# Designing a minibinder for PMI1171

The target is the YcgL domain-containing protein PMI1171 from Proteus mirabilis.

Target sequence: MKMICAIYRSTKRDQTYLYIEKKDDFSRIPEELLQSFGEPQFAMLLDLAQRQRLANADIEKVKQALTDQGFYLQVPPPVESMLNAYLDELKNSEKTE

Starting binder: SEADKAAEELLDRVQAKVDQMPDVEEAAELILEAARKVRKKGKPSKKIILRVFRIILSQRTRFLLAAKSDEKIEAVEKLFRKAFRKAVKILYN

Modelled complex:
Amino acid sequence: MKMICAIYRSTKRDQTYLYIEKKDDFSRIPEELLQSFGEPQFAMLLDLAQRQRLANADIEKVKQALTDQGFYLQVPPPVESMLNAYLDELKNSEKTE
Amino acid sequence: SEADKAAEELLDRVQAKVDQMPDVEEAAELILEAARKVRKKGKPSKKIILRVFRIILSQRTRFLLAAKSDEKIEAVEKLFRKAFRKAVKILYN
Repeated sequence: MKMICAIYRSTKRDQTYLYIEKKDDFSRIPEELLQSFGEPQFAMLLDLAQRQRLANADIEKVKQALTDQGFYLQVPPPVESMLNAYLDELKNSEKTE
Repeated sequence: SEADKAAEELLDRVQAKVDQMPDVEEAAELILEAARKVRKKGKPSKKIILRVFRIILSQRTRFLLAAKSDEKIEAVEKLFRKAFRKAVKILYN
């Protein structure tokens, strides 16, 4: 079945996105979160039922959060951890090769 | 830190430009060219290395959100995995 959400980009926090159930309806978002998020910039409508995956997000966690609280906050990826993991993979690959 | 300041200024300009680019391949190549310019000036600090990867991952997120099909998602993922790998080679060599 369809599960449409609206996605907004944060003006204050880099690589931070807010998923909500209905475009322009921020009534379920905690006021403190909206203040830290800044003026939301509309990015897109997304049908979560049509997606296998999301960038930097577990789609099932997104669906659950929308159901439970009406929003999902996507934070930036952990850049240093991802880089270190890749460098570790190179060490292991070099070892097996 | 003077080299770090110059690199940050370059990367600020690069980020602003790639944020406006509709072509994922061109955006990735612009980031890699910036990485080469940073590396040409000497071994970059960890702060600068992380900034390059932050820009790469920021663009990956932007293009994945815009992707409308599973085929496009997979193409974007493959492109950015390659860009990530290239950036490591540039910045750590």

All structures and binding effects here come from computation rather than measurement.

## Helices 3 and 4 of the binder

Problem: Do glutamate in place of Leu50 and alanine in place of Phe84 make the starting binder bind better?

Solution: No, it is predicted to bind worse. Leu50 in helix 3 rests against target Glu80, and Phe84 in helix 4 against target Leu83 and Tyr86. The mutant cannot be placed reliably, but charge repulsion and lost hydrophobic packing are plausible causes. The starting binder remains the working design, which only an improvement replaces.

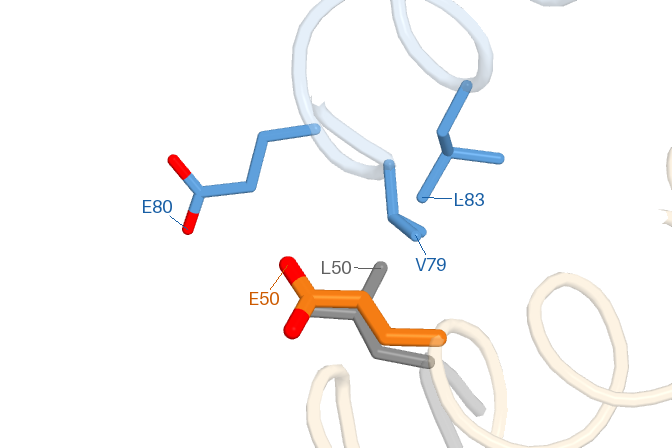
Glutamate (orange) in place of Leu50 (gray), with target Val79, Glu80 and Leu83 (blue). In every panel, a dashed line is a polar contact in that particular model; the text counts only contacts that most of the models share.

Problem: What is the binding outcome of tyrosine in place of Leu50, asparagine in place of Phe53 and lysine in place of Arg60?

Solution: Predicted binding is impaired. The original helix 3 residues meet target Glu80, Leu83 and Asn56, respectively. The new arrangement is uncertain, though polar asparagine seems a poor partner for leucine.

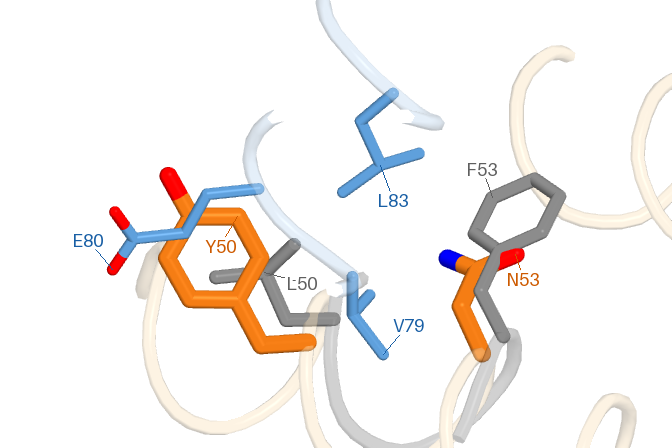
Tyrosine and asparagine at binder positions 50 and 53, with target Glu80 and Leu83.

Problem: Do methionine in place of Leu65, glutamine in place of Glu74 and valine in place of Phe84 strengthen the binder's hold?

Solution: No, modelled binding gets weaker, and no dependable structure emerges. Glutamine cannot keep Glu74's salt bridge to target Arg53. The other swaps may disturb packing against target Tyr17, Met44, Leu83 and Tyr86.

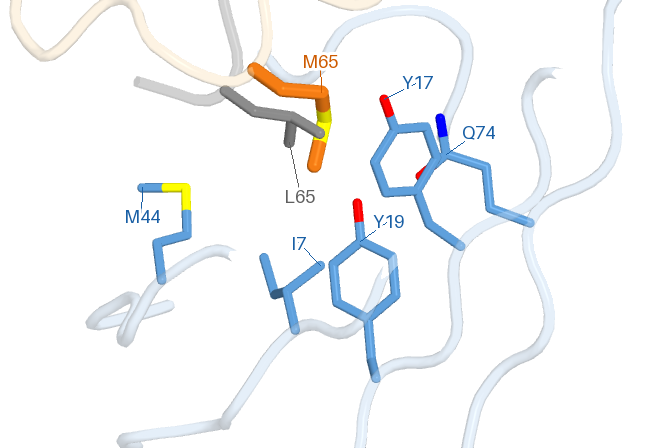
Methionine in place of Leu65, with target Tyr17 and Met44.

## The middle of helix 3 and its surroundings

Problem: Do threonine in place of Leu57 and arginine in place of Ser58 weaken the interaction?

Solution: No, the predicted interaction tightens. Thr57 gives up target Met82, keeps target Pro77 and Val79, and hydrogen-bonds to target Gln15. Where serine only touched that glutamine, Arg58 adds a backbone hydrogen bond, plus a salt bridge to target Asp14. Polar partners appear to suit this loop, and both swaps enter the working design.

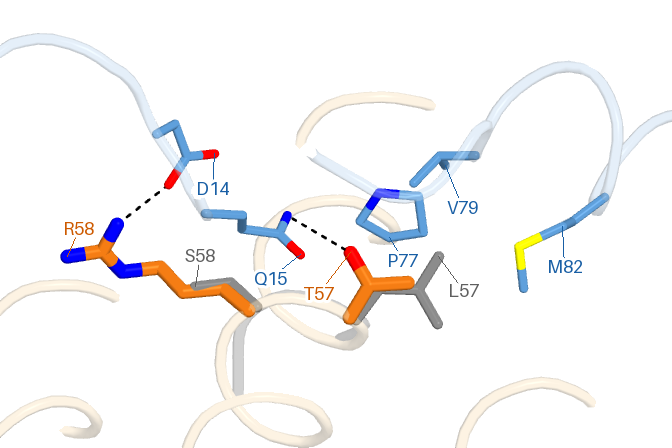
Threonine and arginine at binder positions 57 and 58, with target Asp14, Gln15 and Pro77.

Problem: Do leucine in place of Ala3 and lysine in place of Arg85 improve binding?

Solution: No, computed binding stays about the same. Position 3, in helix 1, has no lasting target contact, and lysine leans on target Tyr86 as arginine did.

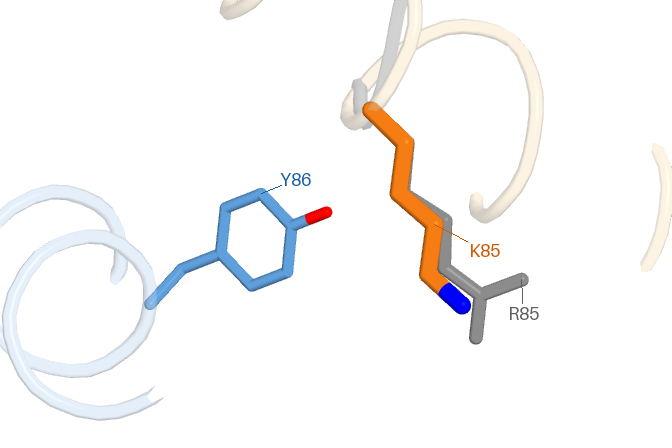
Lysine in place of Arg85, with target Tyr86.

Problem: How does binding respond to aspartate in place of Thr57, threonine in place of Arg58 and tryptophan in place of Ala67?

Solution: It is predicted to be severely impaired, with no trustworthy placement. Removing arginine and adding an acid near target Asp14 may turn attraction into repulsion. Tryptophan might also crowd the binder's loop, where Ala67 makes a backbone hydrogen bond to target Arg51.

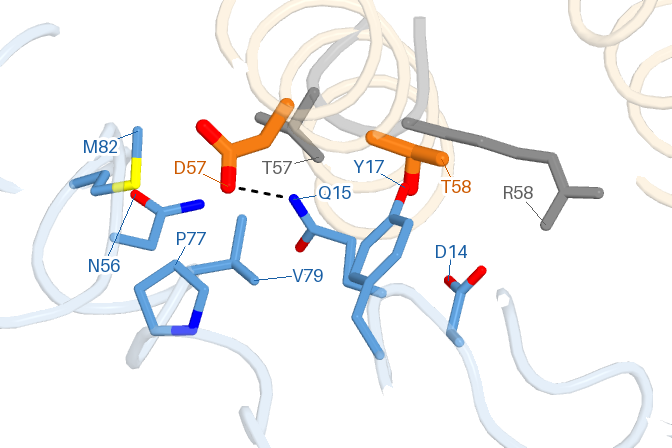
Aspartate and threonine at binder positions 57 and 58, with target Asp14 and Gln15.

Problem: Do alanine in place of both Phe53 and Val88, and serine in place of Arg58, strengthen the hold?

Solution: No, predicted binding gets weaker. Ala53 loses the ring's contact with target Leu83, and Ser58 loses the bridge to target Asp14, while Ala88 still reaches target Tyr86. Reduced hydrophobic bulk may be the cost.

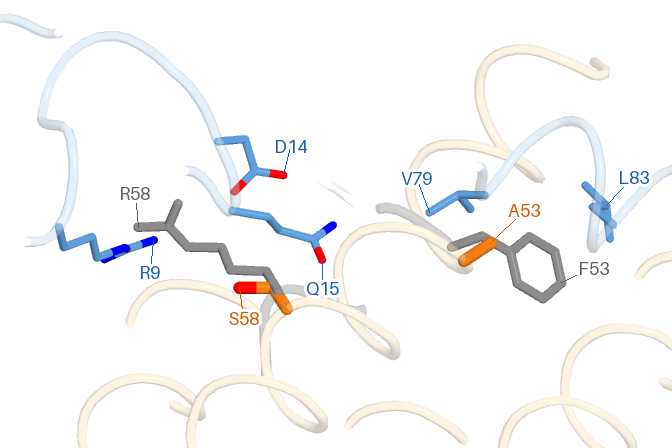
Serine and alanine at binder positions 58 and 53, with target Asp14, Gln15 and Leu83.

Problem: Do valine in place of Ile48, serine in place of Arg58 and isoleucine in place of Leu65 weaken the interaction?

Solution: No, the modelled interaction is essentially unaffected. Position 48 lies outside the interface, and Ile65 keeps target Tyr17 and Met44 while adding target Ile7. Arg58's salt bridge therefore seems either dispensable or compensated for.

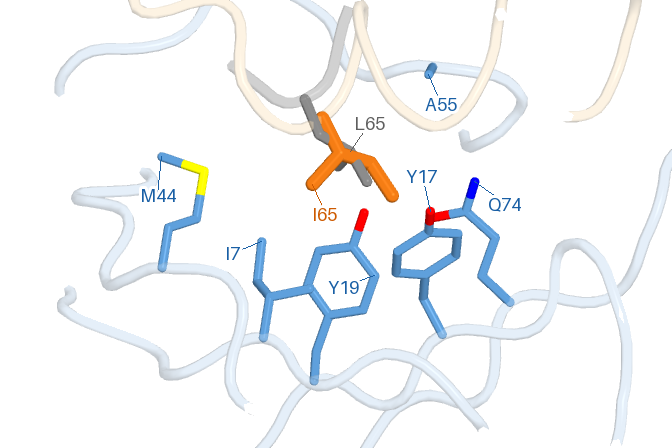
Isoleucine in place of Leu65, with target Ile7, Tyr17 and Met44.

Problem: Do glutamate in place of Leu65 and glycine in place of Phe84 make binding better?

Solution: No, the mutant is expected to bind worse. Glu65 gains a salt bridge to target Arg9 but loses target Met44. Gly84 abandons target Met82 and Leu83, and glycine may also destabilise helix 4.

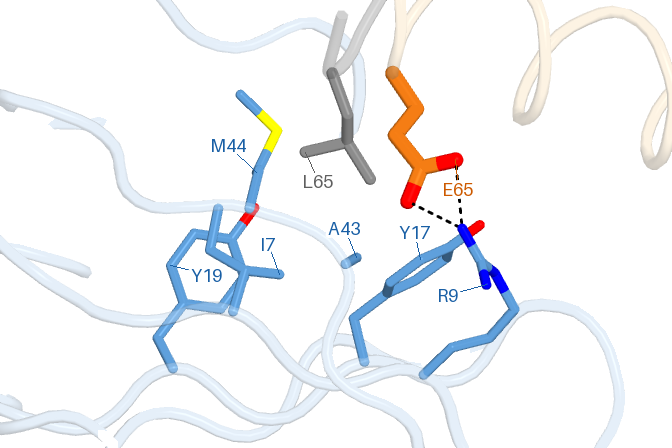
Glutamate in place of Leu65, with target Arg9, Tyr17 and Met44.

## The target's helix and loops

Problem: What is the outcome of leucine in place of both Ala3 and Phe53, with methionine in place of Ile73?

Solution: Predicted binding improves. Leu53 touches target Val79 as well as Leu83. Met73, in helix 4, keeps target Arg53 and trades target Arg51 for Leu54, a plausible match for its flexible, nonpolar chain. Leu3 makes no stable contact. All three swaps join the working design, their individual shares unknown.

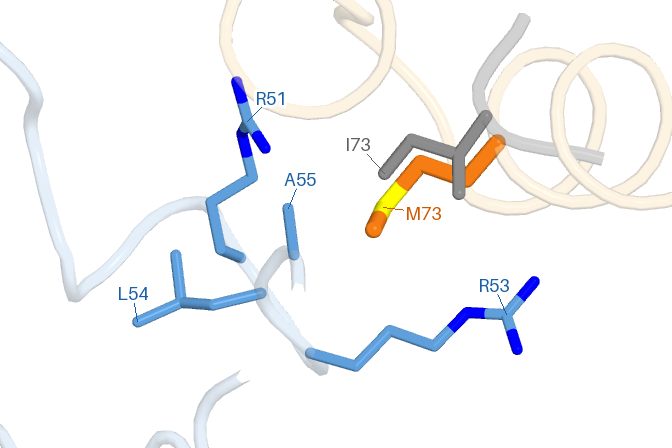
Methionine in place of Ile73, with target Arg51, Arg53 and Leu54.

Problem: Do lysine in place of Arg85 and arginine in place of Lys89 strengthen the hold?

Solution: No, computed binding stays roughly where it was. Lys85 loses the salt bridge to target Glu89, while Arg89 hydrogen-bonds to target Tyr86, which Lys89 only grazed. The two effects may cancel.

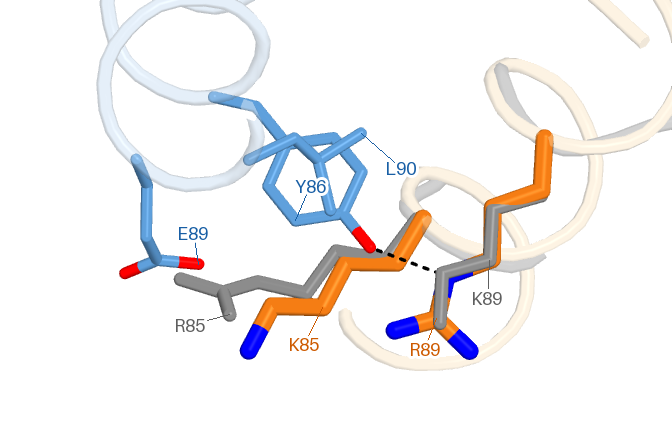
Lysine and arginine at binder positions 85 and 89, with target Tyr86 and Glu89.

Problem: Do alanine in place of Arg54 and lysine in place of Arg85 weaken the interaction?

Solution: Yes, the predicted interaction weakens. Ala54 retains the backbone hydrogen bond to target Gln15 but no longer reaches target Val79, and Lys85 again loses target Glu89. Earlier mutants tolerated Lys85, which points tentatively to the alanine.

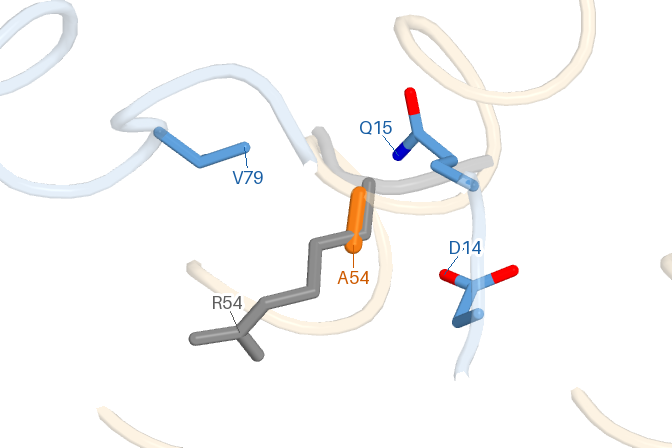
Alanine in place of Arg54, with target Gln15 and Val79.

Problem: Do tyrosine in place of Lys46 and isoleucine in place of Leu53 improve binding?

Solution: No, modelled binding stays about the same. Tyr46, in helix 3, exchanges a salt bridge to target Glu80 for a hydrogen bond and adds contact with target Leu83. Ile53 preserves leucine's partners, so the trade looks even.

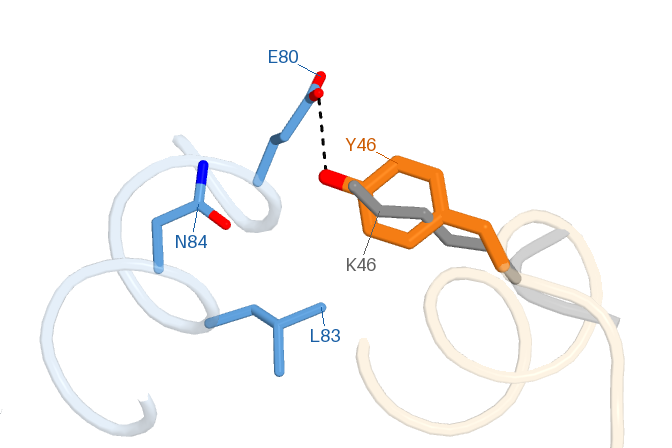
Tyrosine in place of Lys46, with target Glu80 and Leu83.

Problem: How does binding fare with asparagine in place of Lys46, valine in place of Phe84 and tryptophan in place of Lys89?

Solution: Predicted binding falls sharply. Asn46 loses target Glu80, Val84 loses target Leu83 and only brushes target Met82, and Trp89 finds no steady partner. Both binder helices appear to loosen their grip on the target's helix.

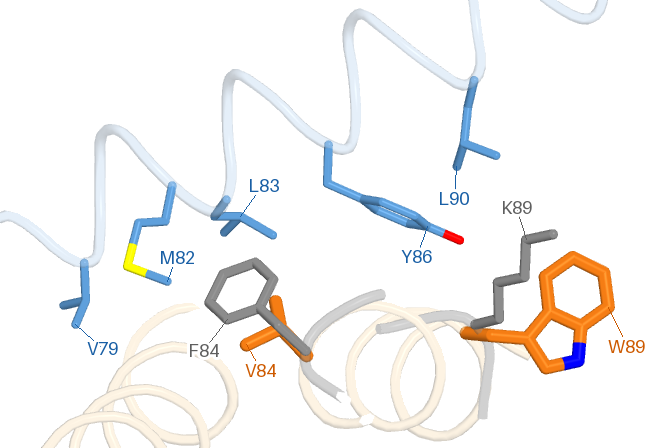
Valine and tryptophan at binder positions 84 and 89, with target Met82, Leu83 and Tyr86.

Problem: Do phenylalanine in place of Leu53, leucine in place of Thr57 and alanine in place of Phe84 strengthen the hold?

Solution: No, computed binding gets weaker. Leu57 cannot make threonine's hydrogen bond to target Gln15, and Ala84 leaves target Met82 and Leu83. Phe53 covers those two hydrophobic residues, apparently without making up the losses.

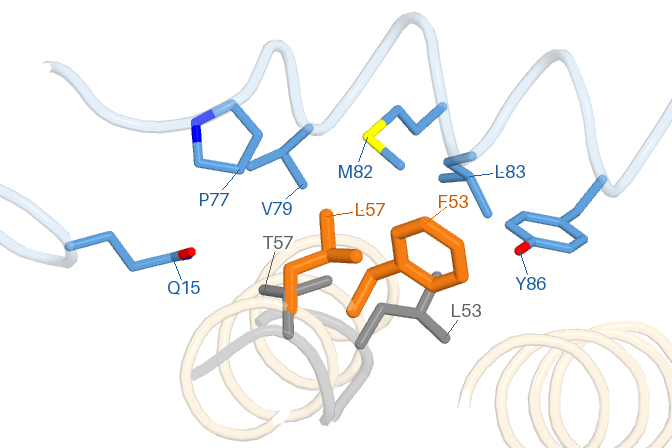
Leucine and phenylalanine at binder positions 57 and 53, with target Gln15, Met82 and Leu83.

Problem: Do leucine in place of Lys46 and tryptophan in place of Phe84 weaken the interaction?

Solution: No, the predicted interaction is essentially unaffected. Leu46 forfeits the bridge to target Glu80, but Trp84 spreads across target Val79, Met82, Leu83 and Tyr86, perhaps compensating with its larger ring.

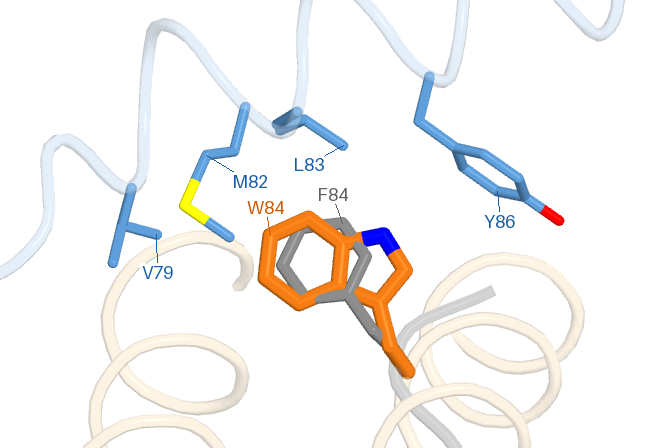
Tryptophan in place of Phe84, with target Val79, Met82, Leu83 and Tyr86.

Problem: Do tyrosine in place of Leu53 and lysine in place of Arg60 make binding better?

Solution: No, the mutant is predicted to bind far worse. Lys60 drops the hydrogen bond to target Asn56. Tyr53 still meets target Val79 and Leu83, though its hydroxyl may suit them poorly. The contacts do not fully explain so large a fall.

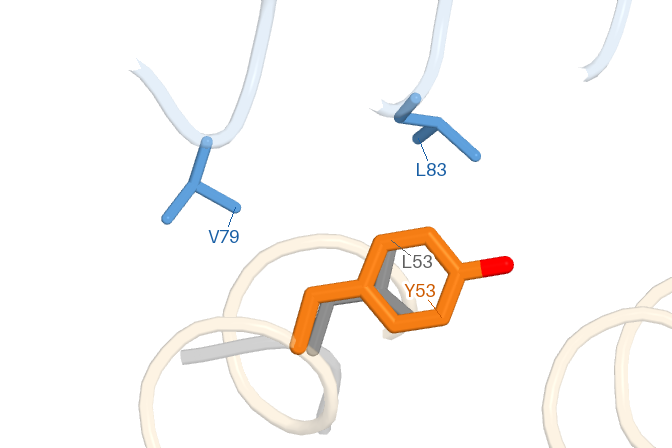
Tyrosine in place of Leu53, with target Val79 and Leu83.

Problem: What is the outcome of tyrosine in place of Thr57 and aspartate in place of Glu74?

Solution: Modelled binding is impaired. Asp74 preserves the bridge to target Arg53, so suspicion falls on bulky Tyr57, which gains target Met82 but loses the hydrogen bond to target Gln15.

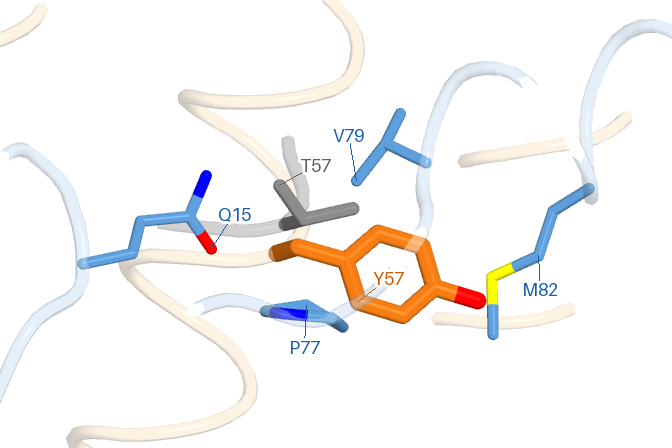
Tyrosine in place of Thr57, with target Gln15, Pro77 and Met82.

Problem: Do alanine in place of Leu64 and arginine in place of Lys89 strengthen the hold?

Solution: Yes, predicted binding strengthens. Ala64, in helix 3, largely withdraws from target Ala55, while Arg89 turns a glancing contact with target Tyr86 into a hydrogen bond. Binder Asp70 gains a hydrogen bond to the backbone of target Gln52, and binder Glu77 a salt bridge to target Arg53, perhaps because alanine lets that loop settle closer. Both swaps are kept.

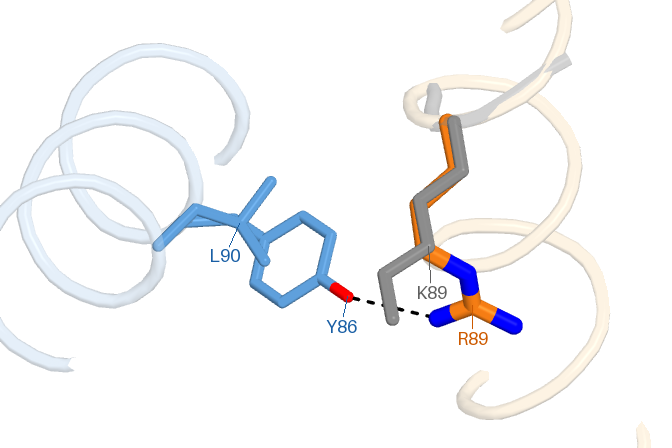
Arginine in place of Lys89, with target Tyr86 and Leu90.

## The whole interface

The best design carries Leu3, Leu53, Thr57, Arg58, Ala64, Met73 and Arg89. It is predicted to bind far better than the start, with a confidently modelled interface.

Final binder: SELDKAAEELLDRVQAKVDQMPDVEEAAELILEAARKVRKKGKPSKKIILRVLRIITRQRTRFALAAKSDEKMEAVEKLFRKAFRKAVRILYN

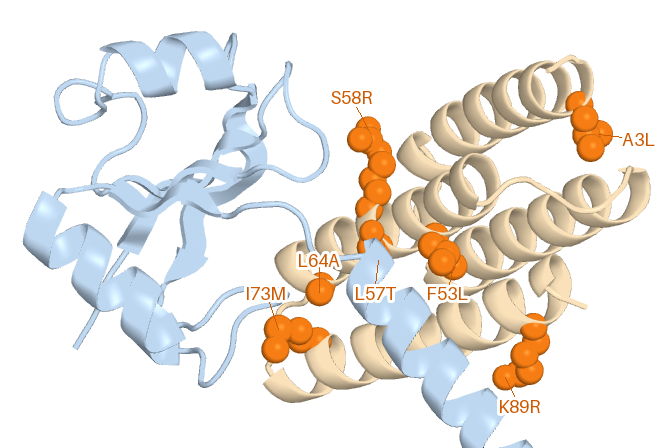
The final complex, with the target pale blue, the binder pale orange and the changed side chains as orange spheres.

Against the target's Val79, Met82 and Leu83, the predictions favor leucine or isoleucine at binder position 53 and a large aromatic at 84. A similar aliphatic chain at 65 suits target Tyr17 and Met44, and the long Arg54 helps cover target Val79.

Around this packing they favor polar partners: Thr57 for target Gln15, Arg58 for target Asp14, Lys46 for target Glu80, Arg85 for target Glu89 and Arg89 for target Tyr86, although several of these can be traded. Beside the target's Arg51 to Ala55 loop, they favor a small residue at 64, methionine at 73 and nearby acids.

They discourage shrinking Phe84 or Arg54, a bulky or acidic residue at 57, a tiny or polar one at 53, and lysine at 60. Because every mutant combines swaps, each of these preferences remains an inference.